Designing a minibinder against a Simkania FkbM domain protein

The target is a methyltransferase FkbM domain-containing protein from Simkania, possibly just one domain of it. Its binding site combines a largely hydrophobic N-terminal helix with a neighbouring patch of aromatic, aliphatic and charged side chains.

Target sequence: MITRLAIILCFLFSMMKLQAETVNLVQYEKKIFSQAGEDGVIEQIFNMIGISTKYYVEFGAIDGHAYSNTKYLREFKGWTGLLMDCDYEDLSINLHKHFITAENINELFELHNVPYDLDLLSIDIDGIDFYVWHALDEKYRPRLVVIEYNPNFPPPLDYVIPYNPAHQWDHTRYFGASISALYKLGLQKKYTLVYGRGGNLYFISDELVTASFQNANDIFKLYQNGFHVPDPKNRPLISSDEALRSWSERSFREN

Starting binder, 94 residues: MSESERIEIQIEIVKELAAELYEVYLELLEESGDYDPEDVEKRDKKMEEINEMIEEMEEKLEKGEDNDELLKLIIKLMREMQKVVIEWLLENLQ

Backbone model:
């Protein structure tokens, strides 16, 4: 039966590839200010899906310059937005010092008057990315979400670290969530996975998807292998379903 | 071959893939030995939704719907089938 499912999947992707000339997003990778090729990929995706508000939000923005997924848009493309980081503040670029959690993200968006129809949400906070995106109110509807994932766990491995807003990355493979976990969250939020590279996944709102996106939702083809060292402490990982259940139970008790 | 003939062939292939997917679904149910009516109904709803999209597509083809609109429906249907296949692969690959 697994072989039959794989064959059906191959036929479906082959048929979709024949419908339109597909765009191979790897060809658009271009590092301008981003850590890797994110700037070029982001630009090409917006060429494909269009722009609304030209408004971004970036979590874990550092000083707003180093490894920024938003600096190119801000400085060269006329975008505006909100930057947040736990250690840095620079009001000249709307960078605010906040410790982001799943509990406070909606209050932070309200505080800073984030438009519901923002274009880009960039999430890179080294541990709780899954939980913060889950907790974000669905009234906020970015056209593109770029989110860090743990590339050390290929499909079908569905792993998330337990929710811990105090988590600090120790440079091992113990962080964040696997591609399978974030794919399932994206389905819940009505987002389509369209690309994965450089430790980032790219999700677009379901209504924006066209046949031009090569391998959309194919987590087996979009997965890129990670290179982080094993966790010497062998700390536990949980499934995405268990992560959401335990978060709901914690959130209920704390209110 | 005309564009309309190509679309009719694609509709037939998608229907065959949907039938194959339904057979795999039945095998999954039999292997689990789990015939909980609520679980069966939940999974059958996905296959029913796919069948309803096929019926909509066939009705529009019969009424002479524009080829571009038929192609959009074919693509949407194939994406829904992909989601089901990927979900079942994730559940059964361990």
């Amino acid at each position: 039966m697994i072989t039959r499912l794989a064959i059906i999947l191959c036929f479906l992707f082959s048929m979709m590839k024949l419908q339109a000339e597909t765009v191979n997003l790897v060809q658009y990778e271009k590092k301008i200010f981003s850590q890797a090729g994110e700037d070029g990929v982001i630009e090409q995706i917006f060429n494909m899906i269009g722009i609304s508000t030209k408004y971004y939000v970036e979590f874990g923005a550092i000083d707003g310059h180093a490894y920024s997924n938003t600096k190119y848009l801000r400085e060269f493309k006329g975008w505006t937005g909100l930057l947040m980081d736990c250690d840095y503040e620079d009001l000249s670029i709307n960078l605010h010092k906040h410790f982001i959690t799943a509990e406070n993200i909606n209050e932070l968006f309200e505080l800073h008057n984030v438009p519901y129809d923002l274009d880009l949400l960039s999430i890179d906070i080294d541990g709780i990315d899954f939980y913060v995106w889950h907790a974000l109110d669905e009234k906020y509807r970015p056209r593109l979400v770029v989110i860090e994932y743990n590339p050390n766990f290929p499909p079908p491995l569905d792993y998330v670290i337990p929710y811990n807003p105090a988590h600090q990355w120790d440079h091992t493979r113990y962080f964040g969530a696997s591609i399978s976990a974030l794919y399932k969250l994206g389905l819940q939020k009505k987002y389509t996975l369209v690309y994965g590279r450089g430790g980032n996944l790219y999700f677009i709102s379901d209504e924006l998807v066209t046949a031009s996106f090569q391998n959309a939702n194919d987590i087996f083809k979009l997965y890129q292998n990670g290179f982080h060292v094993p966790d010497p402490k062998n700390r536990p990982l949980i499934s995405s379903d268990e992560a959401l259940r335990s978060w709901s139970e914690r959130s209920f008790r704390e209110n | 071959m005309s564009e309309s003939e190509r679309i009719e062939i694609q509709i037939e292939i998608v229907k065959e893939l949907a039938a194959e997917l339904y057979e795999v679904y039945l095998e999954l149910l039999e292997e689990s030995g789990d015939y909980d009516p609520e679980d069966v109904e939940k999974r059958d709803k996905k296959m029913e939704e796919i069948n309803e999209m096929i019926e909509e597509m066939e009705e529009k083809l019969e009424k002479g719907e524009d080829n571009d609109e038929l192609l959009k429906l074919i693509i949407k249907l194939m994406r829904e089938m992909q989601k089901v296949v990927i979900e079942w692969l994730l559940e059964n690959l361990q």

Nothing here is measured in a lab: both structures and outcomes are computed predictions.

At the start, binder helices 1 and 3 lie against the target's N-terminal helix, and helix 3 also reaches the patch around target Tyr183 and Ile219. Each round mutates the best design so far, called the current lead. Residues belong to the binder unless marked as the target's.

1. Do tryptophan in place of Glu20, asparagine in place of Arg79 and tryptophan in place of Ile86 reduce affinity? Result: Yes, predicted affinity falls sharply. In the current lead, Glu20 forms a salt bridge with target Arg4, Arg79 hydrogen-bonds to the backbone of target Thr210, and Ile86 nestles among target Leu9, Tyr183, Asn217 and Ile219. The variant cannot be placed reliably, so lost polar pairings and crowding by tryptophan are only possible causes.

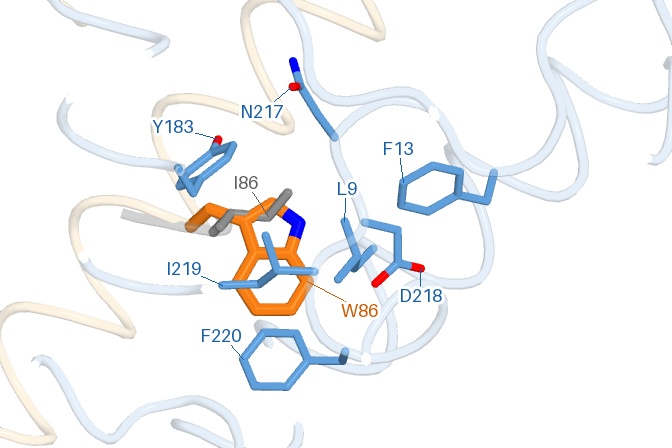
Tryptophan in place of Ile86, overlaid on the earlier pose near target Leu9, Tyr183 and Ile219, with the old side chain gray, the new one orange and target residues blue. Throughout, dashed lines are the polar contacts of just the one model drawn; the text follows the consensus of the predictions, so the two can differ.

2. Are valine in place of Ile86, threonine in place of Leu90 and methionine in place of Gln94 expected to enhance or reduce affinity? Result: Expected to reduce it greatly. Ile86 and Leu90 both rest against target Tyr183 and Ile219, while Gln94 only grazes target Pro156. Smaller side chains, one of them polar, may cover this hydrophobic patch poorly, but no dependable pose confirms that.

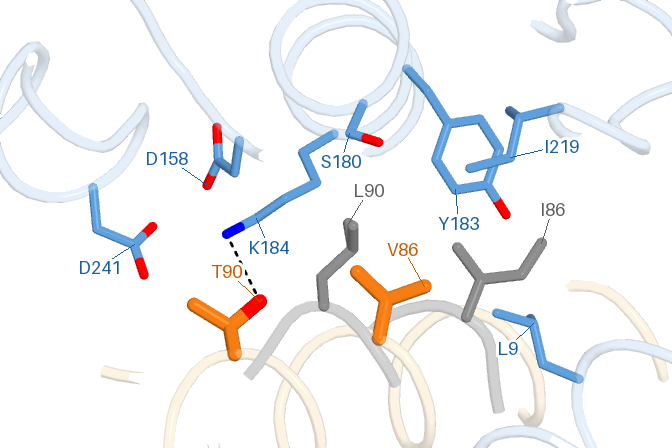
Valine in place of Ile86 and threonine in place of Leu90, with target Leu9, Tyr183 and Ile219.

3. Is arginine in place of Val14 affinity-enhancing, affinity-reducing or neutral? Result: Strongly affinity-reducing, by prediction. Val14, in helix 1, lies against target Met15. The variant's binding arrangement is uncertain, but this mutation alone accounts for the loss. A long, charged side chain probably suits this nonpolar contact badly.

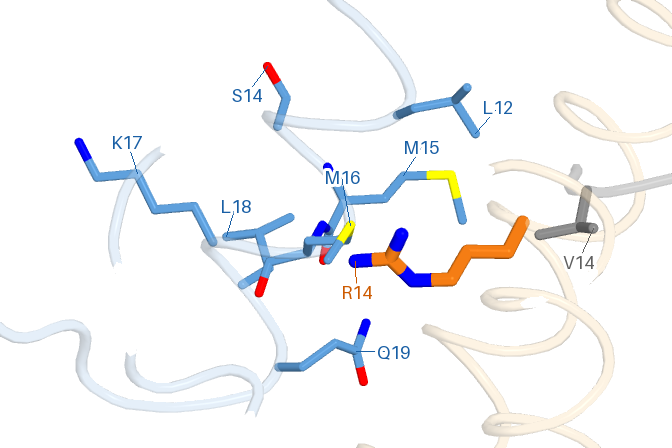
Arginine in place of Val14, overlaid on the earlier pose near target Leu12, Met15 and Gln19.

4. Is binding impaired by leucine in place of Val14, threonine in place of Val24 and alanine in place of Lys83? Result: Yes, predicted binding is severely impaired. Val14 meets target Met15, and Val24 meets target Met1, Arg4 and Leu5. Lys83 touches target Leu187 and pairs with target Asp206. Threonine adds polarity and alanine cannot make the salt bridge, but without a trustworthy pose the cause stays open.

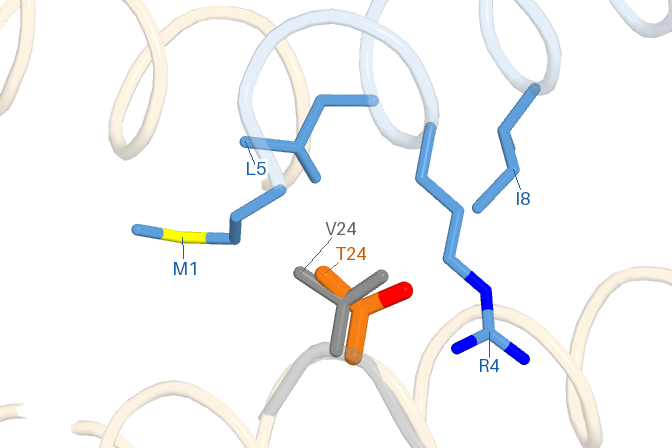
Threonine in place of Val24, with target Met1, Arg4, Leu5 and Ile8.

5. With glutamine in place of Glu31, leucine in place of Lys83 and glutamate in place of Leu93, would binding remain the same? Result: No, it is predicted to decrease. Glu31 hardly reaches target Met1, whereas Leu93, just past helix 3, contacts target Ile2, Pro156 and Phe220. A charge among those nonpolar groups could hurt, as could removing Lys83's salt bridge. The variant's placement is too uncertain to tell.

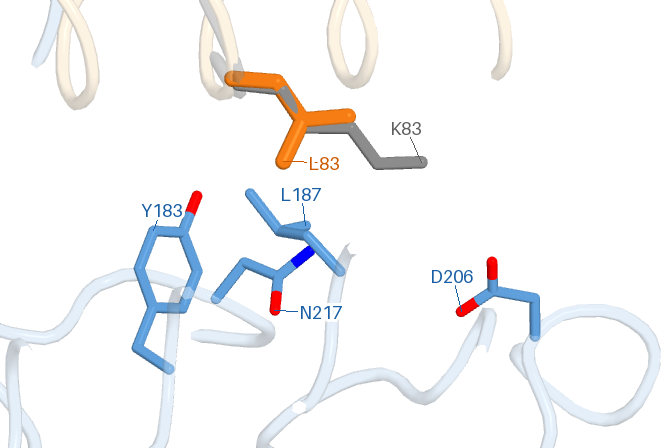
Leucine in place of Lys83, with target Tyr183, Leu187 and Asp206.

6. Do lysine in place of Glu55, isoleucine in place of Met78 and methionine in place of Leu89 reduce affinity? Result: No, predicted affinity increases, and all three are carried forward. Met89 keeps leucine's contacts with target Leu5 and Phe220 and adds target Ala6, perhaps through its longer, flexible chain. Ile78 holds target Leu12, Met15 and Met16 but loses target Gln19. Position 55, in helix 2, has no steady target contact either way. Elsewhere, Lys83's salt bridge and Val85's contact with target Ile8 disappear. No single mutation can take the credit.

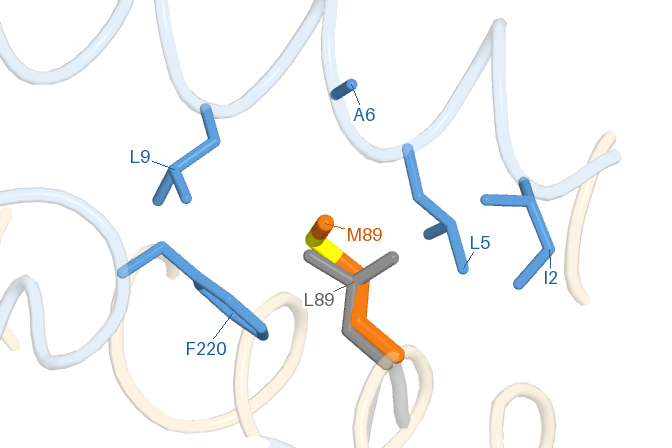
Methionine in place of Leu89, with target Leu5, Ala6 and Phe220.

7. Is valine in place of Leu90 expected to enhance or reduce affinity? Result: Expected to reduce it greatly. Leu90, near the end of helix 3, sits against target Pro156, Tyr183 and Ile219, and with valine no reliable complex emerges. Valine is also hydrophobic but is one carbon smaller, which suggests that this position needs reach as well as nonpolar character.

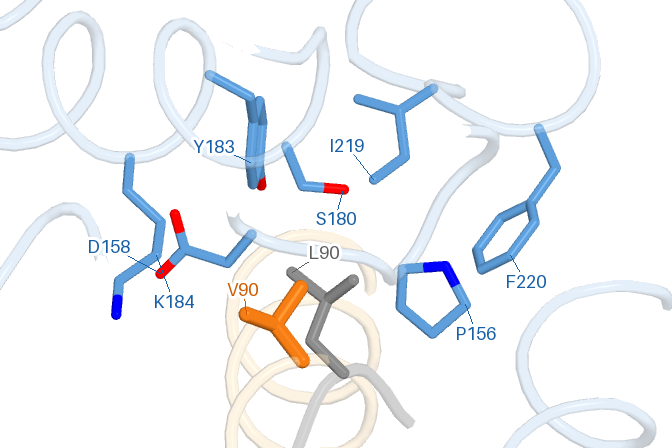
Valine in place of Leu90, with target Pro156, Tyr183 and Ile219.

8. Taken together, are threonine in place of Val24, isoleucine in place of Val85 and phenylalanine in place of Trp88 enhancing, reducing or neutral? Result: Strongly reducing for predicted affinity. Thr24 keeps valine's contacts and adds a hydrogen bond to target Arg4, Ile85 adds target Ile8, and Phe88 stays on target Leu5. Lys83's salt bridge returns, while Leu21 loses target Ile8 and Met89 loses target Ala6. These mixed changes do not explain so large a drop, though Thr24 is shared with round 4.

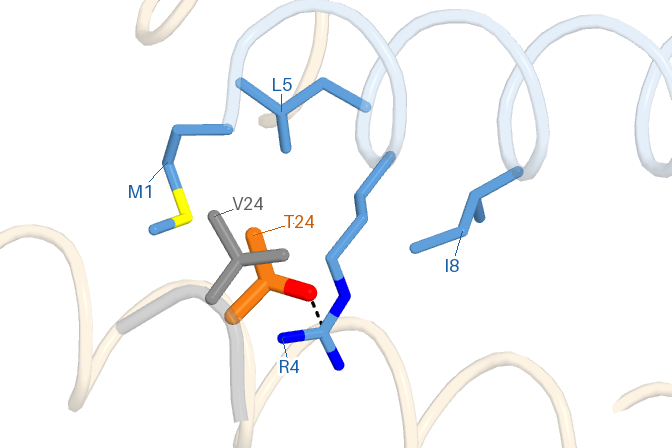
Threonine in place of Val24, beside target Met1, Arg4 and Leu5.

9. Is binding impaired by leucine in place of Val14, phenylalanine in place of Trp88 and isoleucine in place of Leu90? Result: Not at all; predicted binding is enhanced, and this becomes the current lead. Leu14 and Phe88 keep their respective partners, target Met15 and Leu5. Ile90 retains leucine's contacts and adds target Asp158, Ser180 and Lys184. Nearby, Val85 regains target Ile8, while Ile86 loses target Asn217 and Leu93 loses target Phe220. Isoleucine's different branching may fit the patch better, though its effect is not isolated.

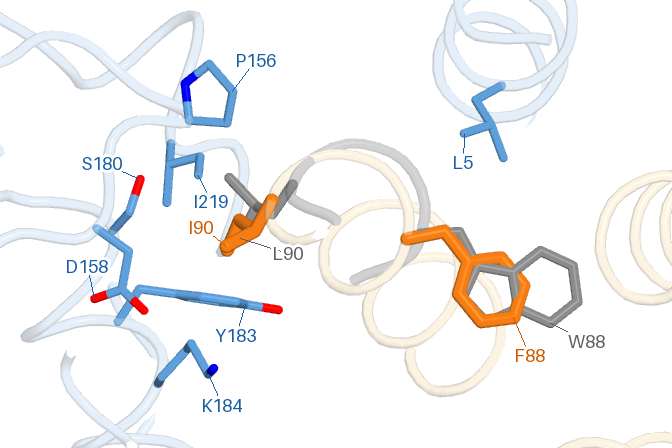
Isoleucine in place of Leu90 and phenylalanine in place of Trp88, with target Leu5, Tyr183, Lys184 and Ile219.

10. With tyrosine in place of both Leu14 and Glu31, and phenylalanine in place of Arg79, would binding remain the same? Result: No, it is predicted to drop steeply. Leu14 lies on target Met15, Glu31 skims target Met1, and Arg79 touches target Met16 while hydrogen-bonding to the backbone of target Thr210. Phenylalanine's side chain cannot make that bond, and tyrosine may be too bulky at 14. With no credible pose, both explanations are tentative.

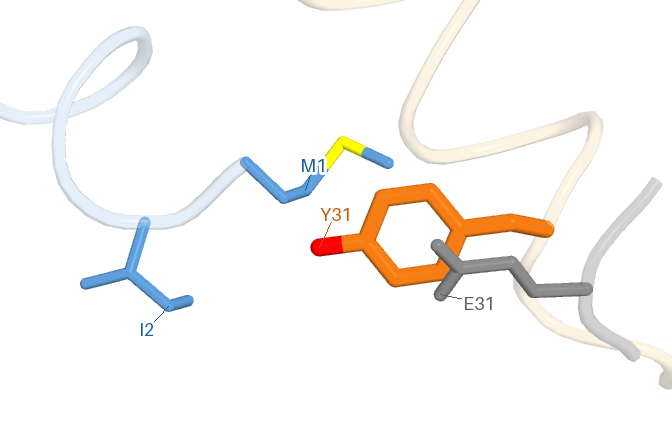
Tyrosine in place of Glu31, overlaid on the earlier pose near target Met1 and Ile2.

11. Does aspartate in place of Glu91 reduce affinity? Result: No, predicted affinity increases, and the mutation is kept. Glu91, in helix 3, makes no lasting target contact, but the shorter Asp91 forms a salt bridge with target Lys184. Lys83 also pairs with target Asp206 again, and Ile86 regains target Asn217. These gains apparently outweigh any repulsion from bringing the acid close to target Asp158 and Asp241.

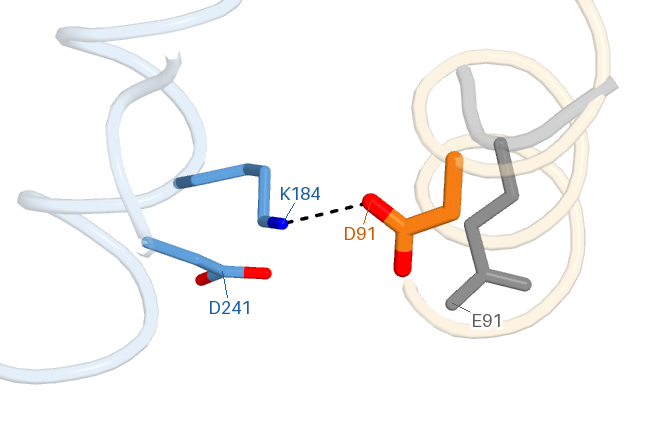
Aspartate in place of Glu91, with target Lys184 and Asp241.

12. Is valine in place of Leu14 expected to enhance or reduce affinity? Result: Expected to do neither, so Leu14 stays. Both side chains rest on target Met15, and either aliphatic group seems sufficient. This reversal suggests that the gain in round 9 owes little to position 14.

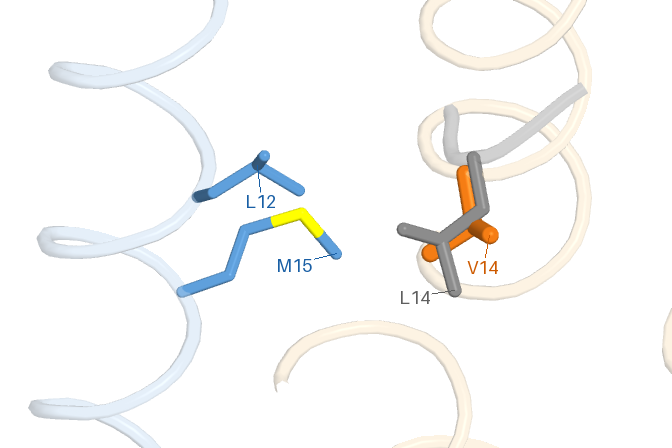
Valine in place of Leu14, with target Leu12 and Met15.

13. Does methionine in place of Val85 count as enhancing, reducing or neutral? Result: Affinity-reducing, by prediction. Val85, in helix 3, meets target Leu5 and Leu9, and methionine adds target Ile8. However, Leu93 and Gln94 lose their respective contacts with target Pro156 and Leu157, and Glu80 comes near the like charge of target Asp206. The longer side chain may shift the helix, gaining locally at the tail's expense.

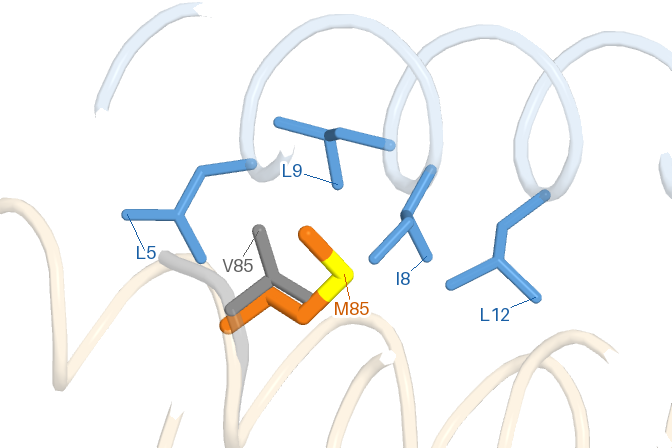
Methionine in place of Val85, with target Leu5, Ile8 and Leu9.

14. Is binding impaired by asparagine in place of Glu20, arginine in place of Glu23 and valine in place of Ile86? Result: No, predicted binding is about the same, and the current lead stands. Asn20 gives up the salt bridge to target Arg4, and Arg23 loses a marginal contact with that residue. Val86 keeps target Leu9, Tyr183 and Ile219, while Gln82 takes over the contact with target Asn217. Unless these effects offset one another, the Glu20 bridge looks dispensable, and Thr90 becomes the likelier cause of the loss in round 2.

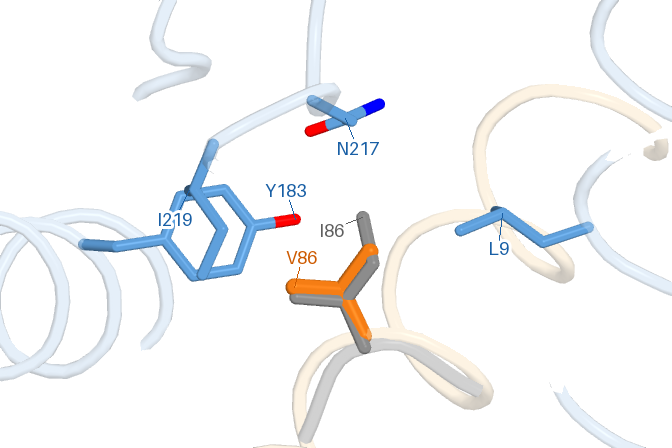
Valine in place of Ile86, with target Leu9, Tyr183, Asn217 and Ile219.

15. With methionine in place of Leu17, glycine in place of Leu71 and leucine in place of Ile86, would binding remain the same? Result: No, it is predicted to decrease. Met17 keeps target Phe11 and Leu12 and adds target Ile8, while Leu86 trades target Asn217 for target Phe220. Position 71 only brushes target Gln19 either way. Lys83's salt bridge and the tail's packing against target Pro156 and Leu157 are lost. Glycine may loosen helix 3, or leucine may reseat it.

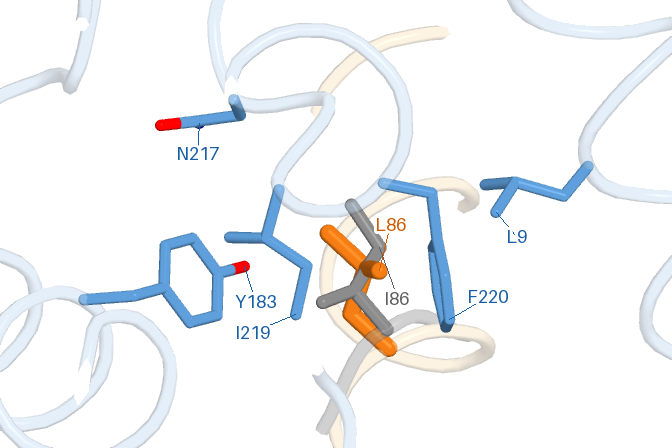
Leucine in place of Ile86, with target Tyr183, Asn217, Ile219 and Phe220.

16. Do leucine in place of Gln10, alanine in place of Glu23 and aspartate in place of Met89 reduce affinity? Result: Yes, predicted affinity falls sharply. Gln10 touches target Met15 and hydrogen-bonds to target Gln19, Glu23 scarcely meets target Arg4, and Met89 lies against target Leu5 and Phe220. Burying a charge at 89 and removing the hydrogen bond are both plausible costs, but the variant has no reliable pose to inspect.

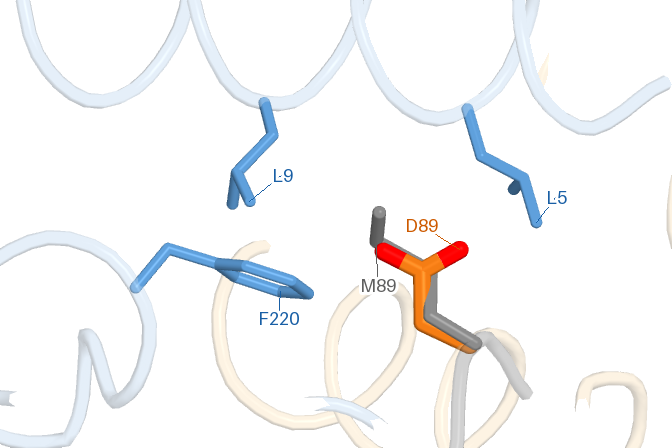
Aspartate in place of Met89, with target Leu5, Leu9 and Phe220.

The best design overall comes from round 11 and carries Leu14, Lys55, Ile78, Phe88, Met89, Ile90 and Asp91. It is predicted to bind far better than the start, and its interface is modelled with confidence.

Final sequence: MSESERIEIQIEILKELAAELYEVYLELLEESGDYDPEDVEKRDKKMEEINEMIKEMEEKLEKGEDNDELLKLIIKLIREMQKVVIEFMIDNLQ

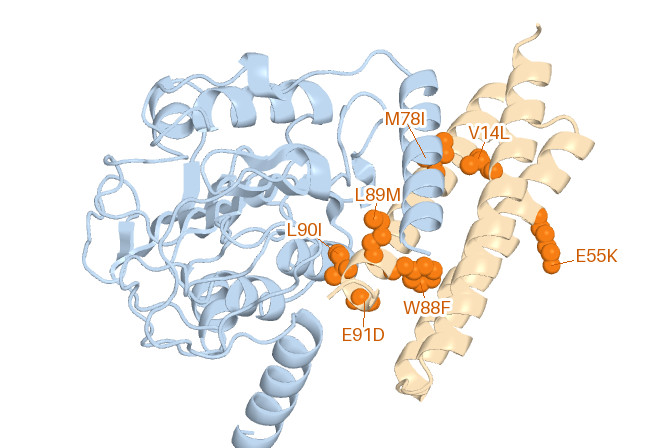
The whole final complex, with the target pale blue, the binder pale orange and side chains that differ from the start as orange spheres.

What does this target want from a binder? The predictions favor hydrophobic cover along the target's N-terminal helix, supplied by Leu14, Leu17 and Val24 in helix 1 and Ile78, Val85, Phe88 and Met89 in helix 3. On the patch around target Tyr183 and Ile219, they favor isoleucine at 86, where valine seems tolerated, and an aliphatic side chain larger than valine at 90, isoleucine in the best design.

Around that core, they favor aspartate over glutamate at 91, facing target Lys184. The best design also keeps Gln10, Arg79 and Lys83 as polar partners for target Gln19, Thr210 and Asp206, respectively, though none is tested alone.

The clearest things to avoid are arginine at 14, valine at 90 and, less severely, methionine at 85. Threonine at 24 and acids at 89 or 93 look unfavorable too, but appear only alongside other mutations. Added local contacts do not by themselves ensure better predicted binding.